How does a small protein get a grip on a surface that is partly oily and partly polar? The target here is Skp from Marinilabiliaceae, a periplasmic chaperone for outer membrane proteins. Its helical site mixes leucines, methionines and tyrosines with glutamines and charged residues, so a binder has to cover the nonpolar patches without stranding the polar groups between them.

Target sequence: MKLNRIVVLCLLAAGLTVQAQQKLKFGHIDSEALFSALPELANVETQMDAEYKKYESQLTTMQEQLRNDQQKYMEEAKTLSADVRSEREKALMEMNQRVQTYYSQAQQQLQAKEQELKTPLIKKVEDAIKAVGEENGFIFIFEEKAGLAVYHSEKSEDVAPLVKSKLGIK

Starting binder, a 66-residue minibinder with two helices joined by a loop: MSASDALREAFRAMDDLMKGQVKEVFRPAYRNSRHGDDDDDDDANPREFFFLFQLFLALIRAISDD

Backbone model:
């Protein structure tokens, strides 16, 4: 092989190795701020308000019944025999238990509904971050609020603008 | 304070706790401890209501047996 062809092959090989030495690209994001900017959160809030009003209405009805029964017993108890008072008190305890059980169930159901509605939005943000990472050659994108990184230099890119563009947020 | 006055106060306190339950039946999951404000409104305490309910019954019995 002539010397000129050896030099060309070495320059081509050097060119290939330079391209293979791609810089490691790191980014960071505040995903909580991004999630809070999602327009779909207004729909989550609307659905949660509707769900709350359903439980509020029923809980209020049950509590009014308990309050009225307590007041009635308070007014009538002195005229009742001890046996009749015992039965009235048992009925009040049972109604009180129903009210407290419904209150606990309402809290649990509302929390479950909120998670159900927010889960697909969390996934939407995560998928957008992944897409930005893949499209722009990031090796890692760190969550700024997770507390894992004490520091990042200006060499780490804040990808919030790219992810907002991907999601269609201004 | 008379027993009748104590009975009326127990009834009022239970009513106030029940109204608090309606306000607190939903709390957004994003509510955090960093603001430090959630202690005052969090306690529709079932144990406090149960205590007041037992006190209410005991006061009625005391008044009715006399």
């Amino acid at each position: 092989m002539k010397l000129n062809r050896i030099v060309v092959l070495c320059l081509l090989a050097a060119g290939l190795t330079v391209q293979a030495q791609q810089k490691l690209k790191f980014g960071h994001i505040d995903s909580e701020a991004l999630f809070s900017a999602l327009p779909e959160l207004a729909n989550v809030e609307t659905q949660m308000d509707a769900e709350y009003k359903k439980y509020e209405s029923q809980l209020t009805t049950m509590q009014e019944q308990l309050r009225n029964d307590q007041q009635k017993y308070m007014e009538e108890a002195k005229t009742l025999s001890a046996d009749v008072r015992s039965e009235r008190e048992k009925a009040l305890m049972e109604m009180n238990q129903r009210v407290q059980t419904y209150y606990s169930q309402a809290q649990q159901q509302l929390q479950a509904k909120e998670q159900e509605l927010k889960t697909p939005l969390i996934k939407k943000v995560e998928d957008a971050i992944k897409a930005v990472g893949e499209e722009n050659g990031f090796i890692f994108i760190f969550e700024e609020k997770a507390g894992l990184a004490v520091y990042h230099s200006e060499k780490s890119e804040d990808v919030a603008p790219l992810v907002k563009s991907k999601l269609g947020i201004k | 304070m008379s027993a009748s006055d104590a009975l009326r106060e127990a009834f009022r306190a239970m009513d106030d706790l029940m109204k608090g339950q309606v306000k607190e039946v939903f709390r957004p999951a994003y509510r955090n401890s960093r603001h430090g404000d959630d202690d005052d409104d969090d306690d529709a305490n079932p144990r406090e209501f149960f205590f007041l309910f037992q006190l209410f019954l005991a006061l009625i019995r005391a008044i009715s047996d006399d």

Every structure and outcome below comes from a prediction, and none from a binding experiment. Each mutant carries two edits to the binder and is compared with the incumbent, the best design so far.

## Mutant 1: positions 49 and 65

What do Phe49Lys and Asp65Ala, both in helix 2, do to the starting design?

Result: The predicted effect is strongly negative. Phe49 originally rests against the target's Leu66 and Asn96, while Asp65 forms a salt bridge with its Arg85. The mutant cannot be placed reliably, so its contacts are unknown. Either a charge replacing the ring or the missing carboxylate could be responsible.

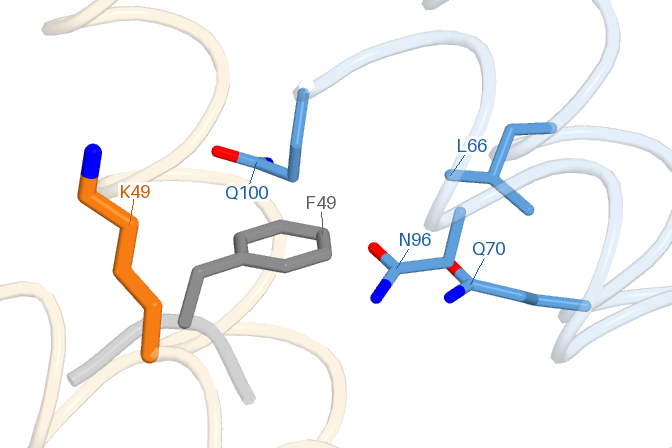
Phe49Lys near target Leu66, Gln70, Asn96 and Gln100, with the old side chain gray, the new one orange and target residues blue. Here and below, any dashes link polar atoms that lie close in one sampled model; the text follows the consensus of the predictions, so the two can differ.

## Mutant 2: positions 22 and 28

How does helix 1 respond to Val22Arg and Pro28Thr?

Result: This is a better predicted binder and becomes the incumbent. Val22 touched target Glu56 and Leu59, with a backbone hydrogen bond to Tyr52. Arg22 instead lies along Leu59 and Thr60 and hydrogen-bonds to Gln63. Pro28 only grazed target Glu114, whereas Thr28 hydrogen-bonds to Gln107 and touches Gln111.

Both new side chains offer donors to a glutamine-rich surface, and removing proline may also steady the helix. The edits share the credit.

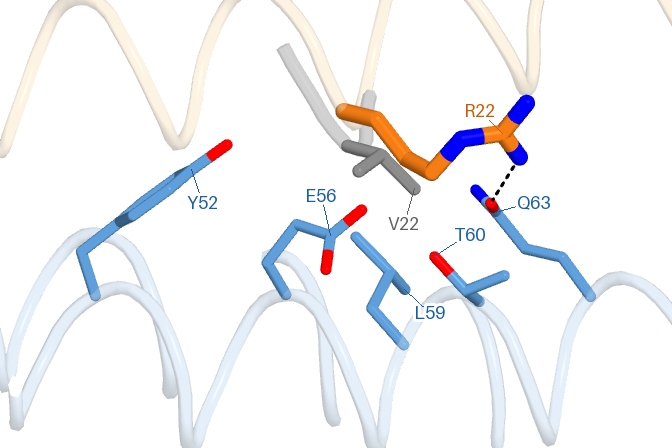
Val22Arg with target Tyr52, Glu56, Leu59, Thr60 and Gln63.

## Mutant 3: positions 30 and 44

What follows from Tyr30Arg in the loop and Ala44Arg in helix 2?

Result: Predicted binding is about the same, so the incumbent stays. Tyr30 hydrogen-bonds to target Asp49 and leans on Tyr52. Arg30 trades these contacts for a salt bridge with Asp49, perhaps an even exchange. Ala44 hardly reaches target Tyr103, and Arg44 finds no steady partner.

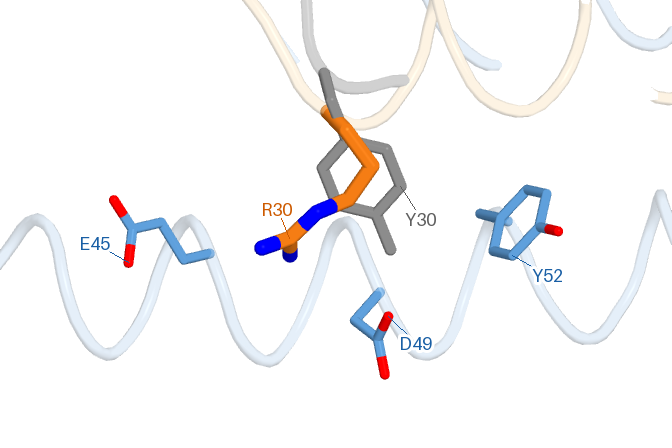
Tyr30Arg with target Glu45, Asp49 and Tyr52.

## Mutant 4: positions 28 and 65

What happens with a glutamine in each helix, Thr28Gln and Asp65Gln?

Result: The mutant is a much poorer predicted binder. Gln28 touches target Leu110 but gives up threonine's contacts with Gln107 and Gln111. Neutral Gln65 loses the salt bridge to target Arg85, and the binder's Asn32 releases Glu114. Losing polar links at both ends of the site may explain the drop.

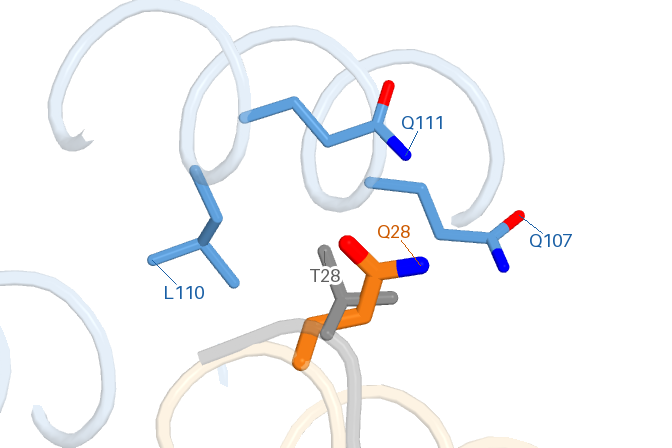
Thr28Gln with target Gln107, Leu110 and Gln111.

## Mutant 5: positions 61 and 63

How do Arg61Gln and Ile63Met, late in helix 2, compare?

Result: The predicted effect is neutral, and neither edit is kept. Arg61's salt bridge with target Glu89 gives way to hydrogen bonds from Gln61 to both Glu89 and Arg85. An amide can donate and accept, which may compensate for the charge. Binder residue 63 only brushes target Lys78 in either form.

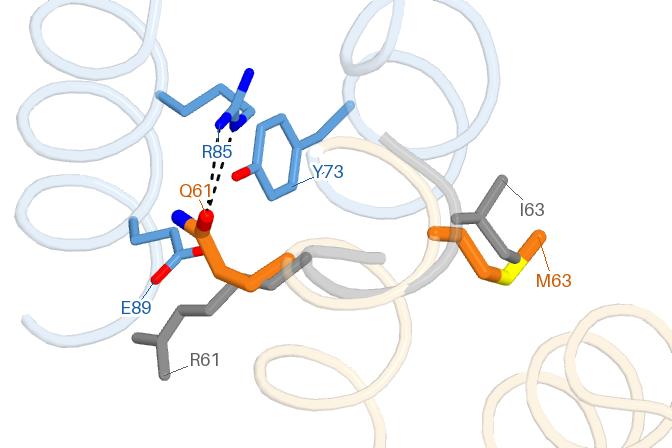
Arg61Gln and Ile63Met with target Tyr73, Arg85 and Glu89.

## Mutant 6: positions 7 and 32

What comes of Leu7Val in helix 1 and Asn32Gln in the loop?

Result: Predicted binding hardly moves, and the incumbent stands. Valine, though shorter than leucine, still reaches target Met74. Gln32 drops the hydrogen bond that Asn32 makes to target Glu114, suggesting that this bond is dispensable.

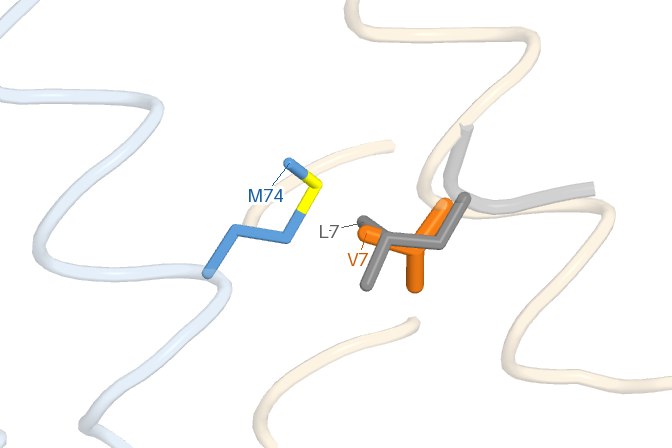
Leu7Val with target Met74.

## Mutant 7: positions 21 and 56

What is the effect of Gln21Glu in helix 1 with Phe56Tyr in helix 2?

Result: It is a far poorer predicted binder. Glu21 keeps target Gln63 and Tyr103 but loses the hydrogen bond to Gln100. Tyr56 retains phenylalanine's contacts with target Gln70 and Met74, adding Tyr73 and a hydrogen bond to the Gln70 backbone.

Farther away, the binder's Thr28, Ala29 and Asn32 all lose contacts. The new charge or the extra hydroxyl may shift how the whole binder sits.

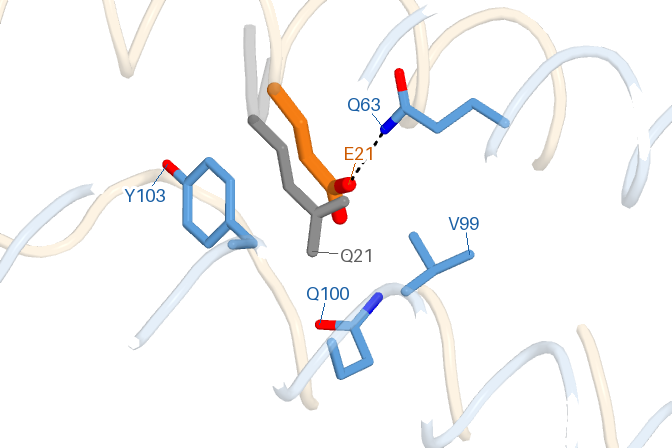
Gln21Glu with target Gln63, Val99, Gln100 and Tyr103.

## Mutant 8: positions 28 and 56

How does the design fare with Thr28Ile and Phe56Gln, one in each helix?

Result: The predicted effect is large and negative. Ile28 still touches target Gln107 and Gln111 but has no hydroxyl for hydrogen bonding. Gln56 hydrogen-bonds to target Gln70 while abandoning Met74, whose thioether suits an aromatic neighbour. Either loss could matter.

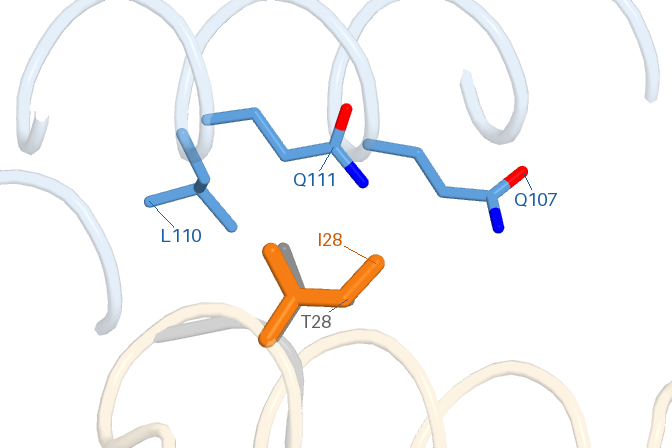
Thr28Ile with target Gln107, Leu110 and Gln111.

## Mutant 9: positions 28 and 53

What if Thr28Gln is paired with Phe53Asn in helix 2?

Result: Predicted binding is far poorer, and no dependable bound arrangement emerges. In the incumbent, Phe53 covers target Leu92, Met93 and Asn96, a largely nonpolar patch ill suited to a small amide. Thr28Gln also featured in mutant 4's decline, however, so the ring cannot be singled out.

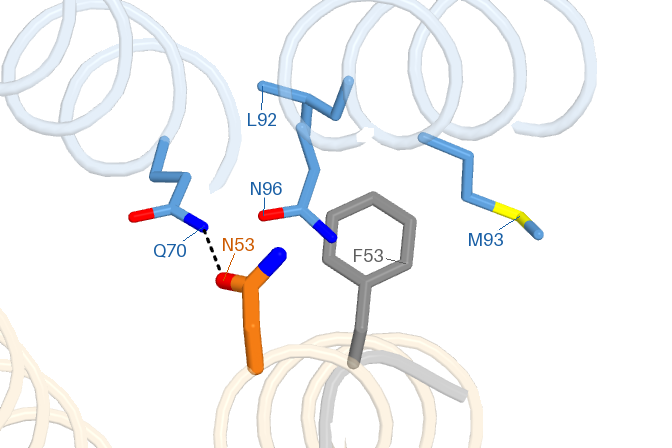
Phe53Asn with target Gln70, Leu92, Met93 and Asn96.

## Mutant 10: positions 21 and 24

What do Gln21Met and Glu24Gln, a turn apart in helix 1, change?

Result: The predicted effect is negligible, so both are set aside. Met21 gives up hydrogen bonds to target Gln63 and Gln100, yet binder residues 21 and 24 both stay against Tyr103. Covering that ring may count for more than those bonds, so the lost Gln100 bond alone is unlikely to explain mutant 7.

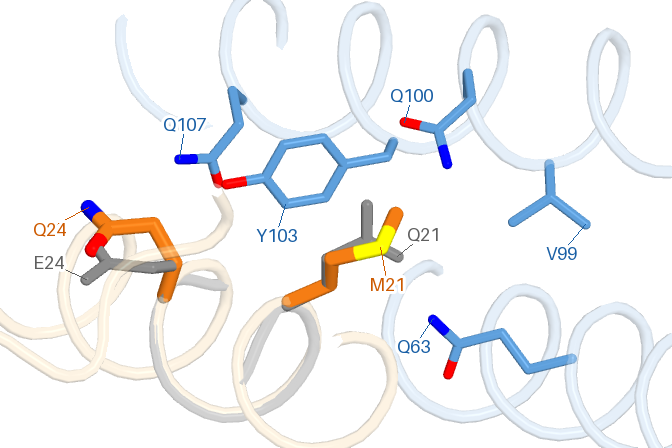
Gln21Met and Glu24Gln with target Gln63, Val99, Gln100, Tyr103 and Gln107.

## Mutant 11: positions 49 and 60

How does helix 2 take Phe49Leu and Ile60Asn?

Result: The mutant is roughly level with the incumbent in predicted binding and does not replace it. Leu49 keeps target Gln100 but loses Asn96, and Asn60 keeps target Tyr73 but loses Met74. Both positions apparently have some latitude, and position 49 need not be aromatic.

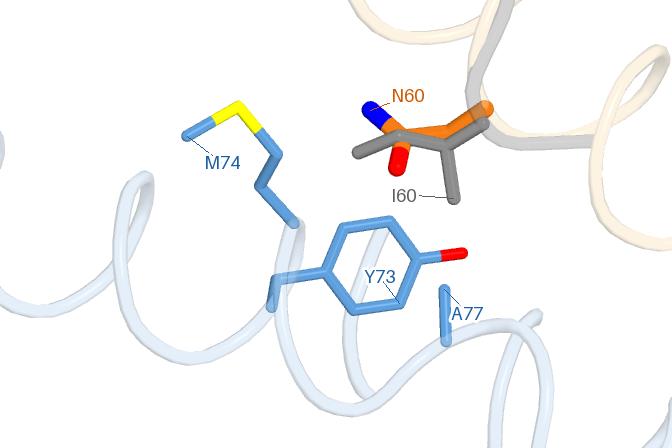
Ile60Asn with target Tyr73, Met74 and Ala77.

## Mutant 12: positions 18 and 57

Where do Met18Tyr in helix 1 and Leu57Arg in helix 2 lead?

Result: They give a much poorer predicted binder. Tyr18 touches target Gln63 and Leu66 but loses the backbone hydrogen bond to Gln63. Arg57 gains a salt bridge with target Glu89 at the expense of leucine's contact with Met93. The binder's Glu24, Tyr30 and Asn32 also lose contacts, so either bulkier side chain may disturb the overall fit.

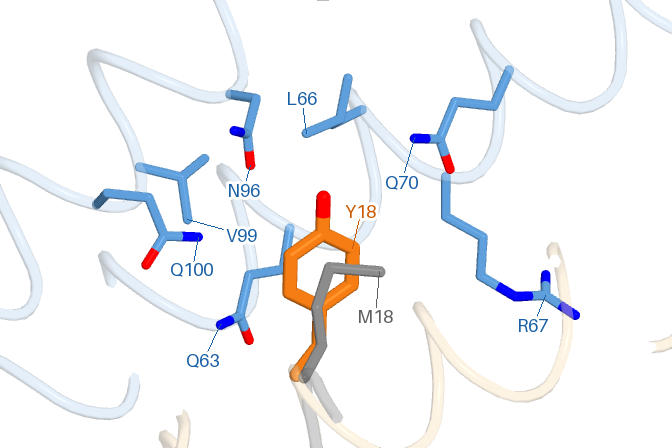
Met18Tyr with target Gln63, Leu66, Arg67, Gln70, Asn96, Val99 and Gln100.

## Mutant 13: positions 56 and 65

What about Phe56Asp and Asp65Glu, both in helix 2?

Result: The predicted effect is sharply negative, leaving the binder's position uncertain. Glu65 preserves the charge that pairs with target Arg85, though its reach differs. Asp56 replaces the ring beside target Gln70 and Met74 with a carboxylate that is costly to bury, making it the likelier, but unproven, cause.

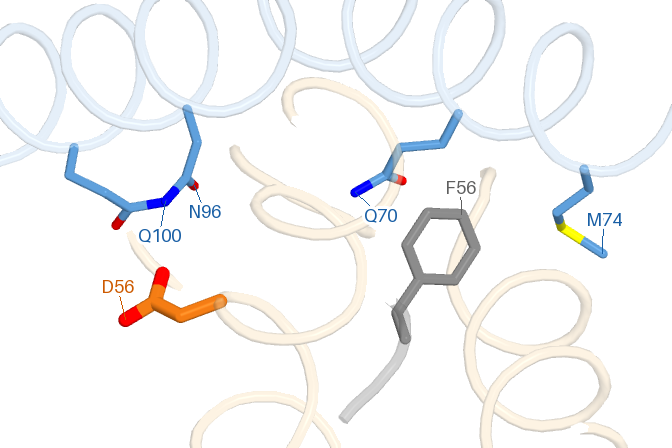
Phe56Asp laid onto the incumbent's pose, with target Gln70, Met74, Asn96 and Gln100.

## Mutant 14: positions 11 and 25

What do Phe11Lys and Val25Ile do in helix 1?

Result: Predicted binding is essentially unchanged, and the incumbent remains. Lys11 keeps phenylalanine's contacts with target Gln70, Gln71 and Met74, presumably through its hydrocarbon stem, but brings a positive charge close to Arg67. Ile25 stays against target Tyr52 and Tyr103 and adds Gln107. A gain and a penalty could be cancelling.

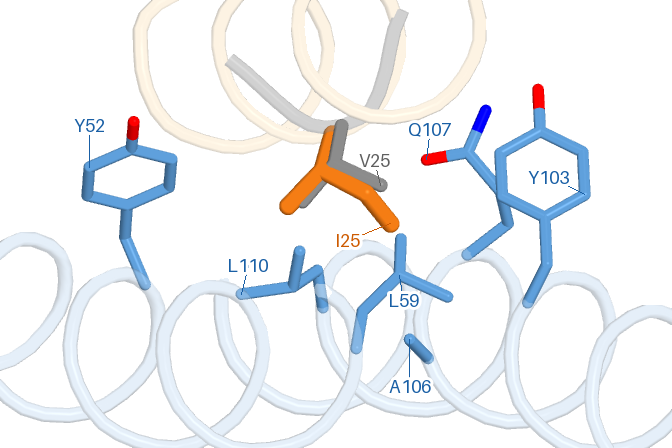
Val25Ile with target Tyr52, Leu59, Tyr103, Ala106, Gln107 and Leu110.

## Mutant 15: positions 57 and 66

What is the outcome of Leu57Asn in helix 2 with Asp66Glu at the binder's tip?

Result: A far poorer predicted binder emerges, with no trustworthy placement. Asp66 has no steady target contact to lose, whereas Leu57 lies against target Glu89 and Met93. Together with mutant 12, this suggests that position 57 needs a nonpolar side chain.

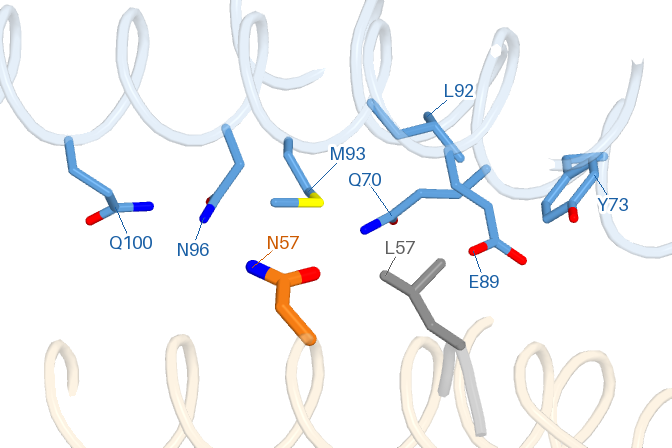
Leu57Asn laid onto the incumbent's pose, with target Gln70, Tyr73, Glu89, Leu92, Met93, Asn96 and Gln100.

## Mutant 16: positions 33 and 50

What happens with Ser33Asn in the loop and Phe50Asn in helix 2?

Result: The predicted effect is positive, and this mutant takes over as incumbent. Binder residue 33 has no steady target contact before or after. Phe50 had none either, but Asn50 hydrogen-bonds to target Asn96. The binder's Met18 and Phe49 also gain contact with target Leu66, and its Pro46 with Tyr103. Exchanging an idle ring for a paired amide is a plausible explanation, although neither edit is tested alone.

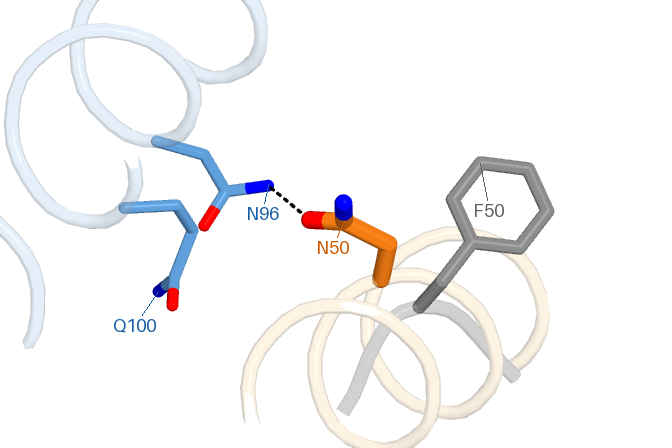
Phe50Asn with target Asn96 and Gln100.

## Mutant 17: positions 26 and 63

How do Phe26Tyr in helix 1 and Ile63Leu in helix 2 affect this design?

Result: There is no clear predicted effect, and neither edit carries forward. The ring at 26 meets target Tyr52 with or without a hydroxyl, while binder residue 63 still only skims Lys78. The binder's Thr28 loses touch with target Leu110 at little apparent cost.

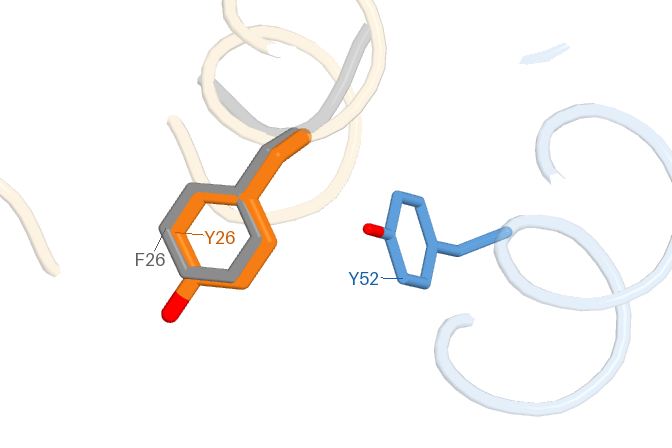
Phe26Tyr with target Tyr52.

## Mutant 18: positions 21 and 60

What follows from Gln21Leu in helix 1 and Ile60Val in helix 2?

Result: This is a poorer predicted binder. Leu21 keeps target Tyr103 but loses the hydrogen bonds to Gln63 and Gln100, and Val60 keeps Tyr73 but loses Met74. Mutants 10 and 11 tolerate those same losses separately, so these contacts do not fully explain the result. The losses may add up, or weaker packing by the binder's Glu24, Thr28 and Ala29 may matter.

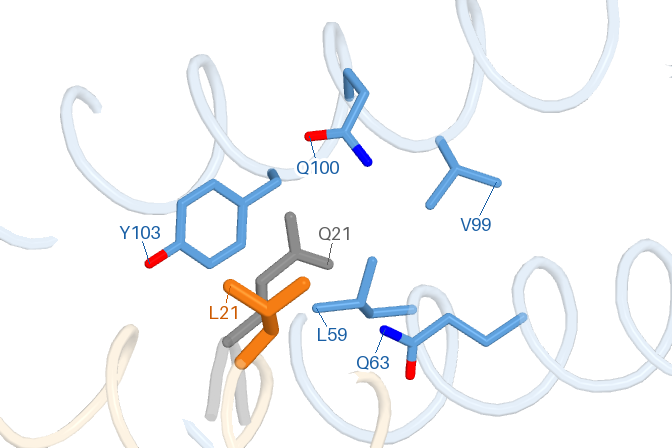
Gln21Leu with target Leu59, Gln63, Val99, Gln100 and Tyr103.

## What this target wants

The best design is mutant 16, which carries Val22Arg, Pro28Thr, Ser33Asn and Phe50Asn. It is a far better predicted binder than the start, with a confidently modelled interface.

Final sequence: MSASDALREAFRAMDDLMKGQRKEVFRTAYRNNRHGDDDDDDDANPREFNFLFQLFLALIRAISDD

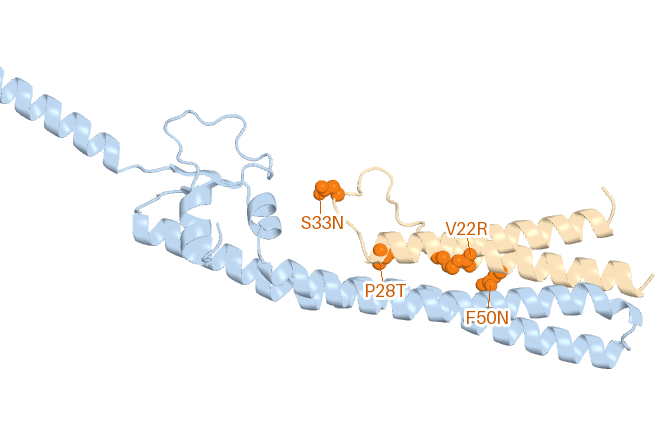
The final complex, with the target pale blue, the binder pale orange and side chains that differ from the start as orange spheres.

With edits always paired, preferences at single positions remain inferences. The predictions favor a nonpolar face on helix 2: Phe53 and Leu57 over the target's Leu92 and Met93 patch, and Phe56 against its Gln70 and Met74. On helix 1, they favor keeping Met18 by target Gln63 and Leu66, and nonpolar side chains at 25, 26 and 29 around Tyr52.

Around this packing, they favor polar side chains that reach a partner: Arg22 to target Gln63, Thr28 to Gln107, Asn50 to Asn96 and Asp65 to Arg85. Binder positions 7, 11, 24, 30, 49, 61 and 63 each tolerate at least one alternative, while 21 and 60 give mixed results.

The changes to avoid are polar or charged replacements at 53, 56 and 57, even when they add a hydrogen bond or salt bridge. Replacing Thr28 or Asp65 also looks risky, as do Tyr18, Glu21 and Lys49, since every mutant that does so is a much poorer predicted binder.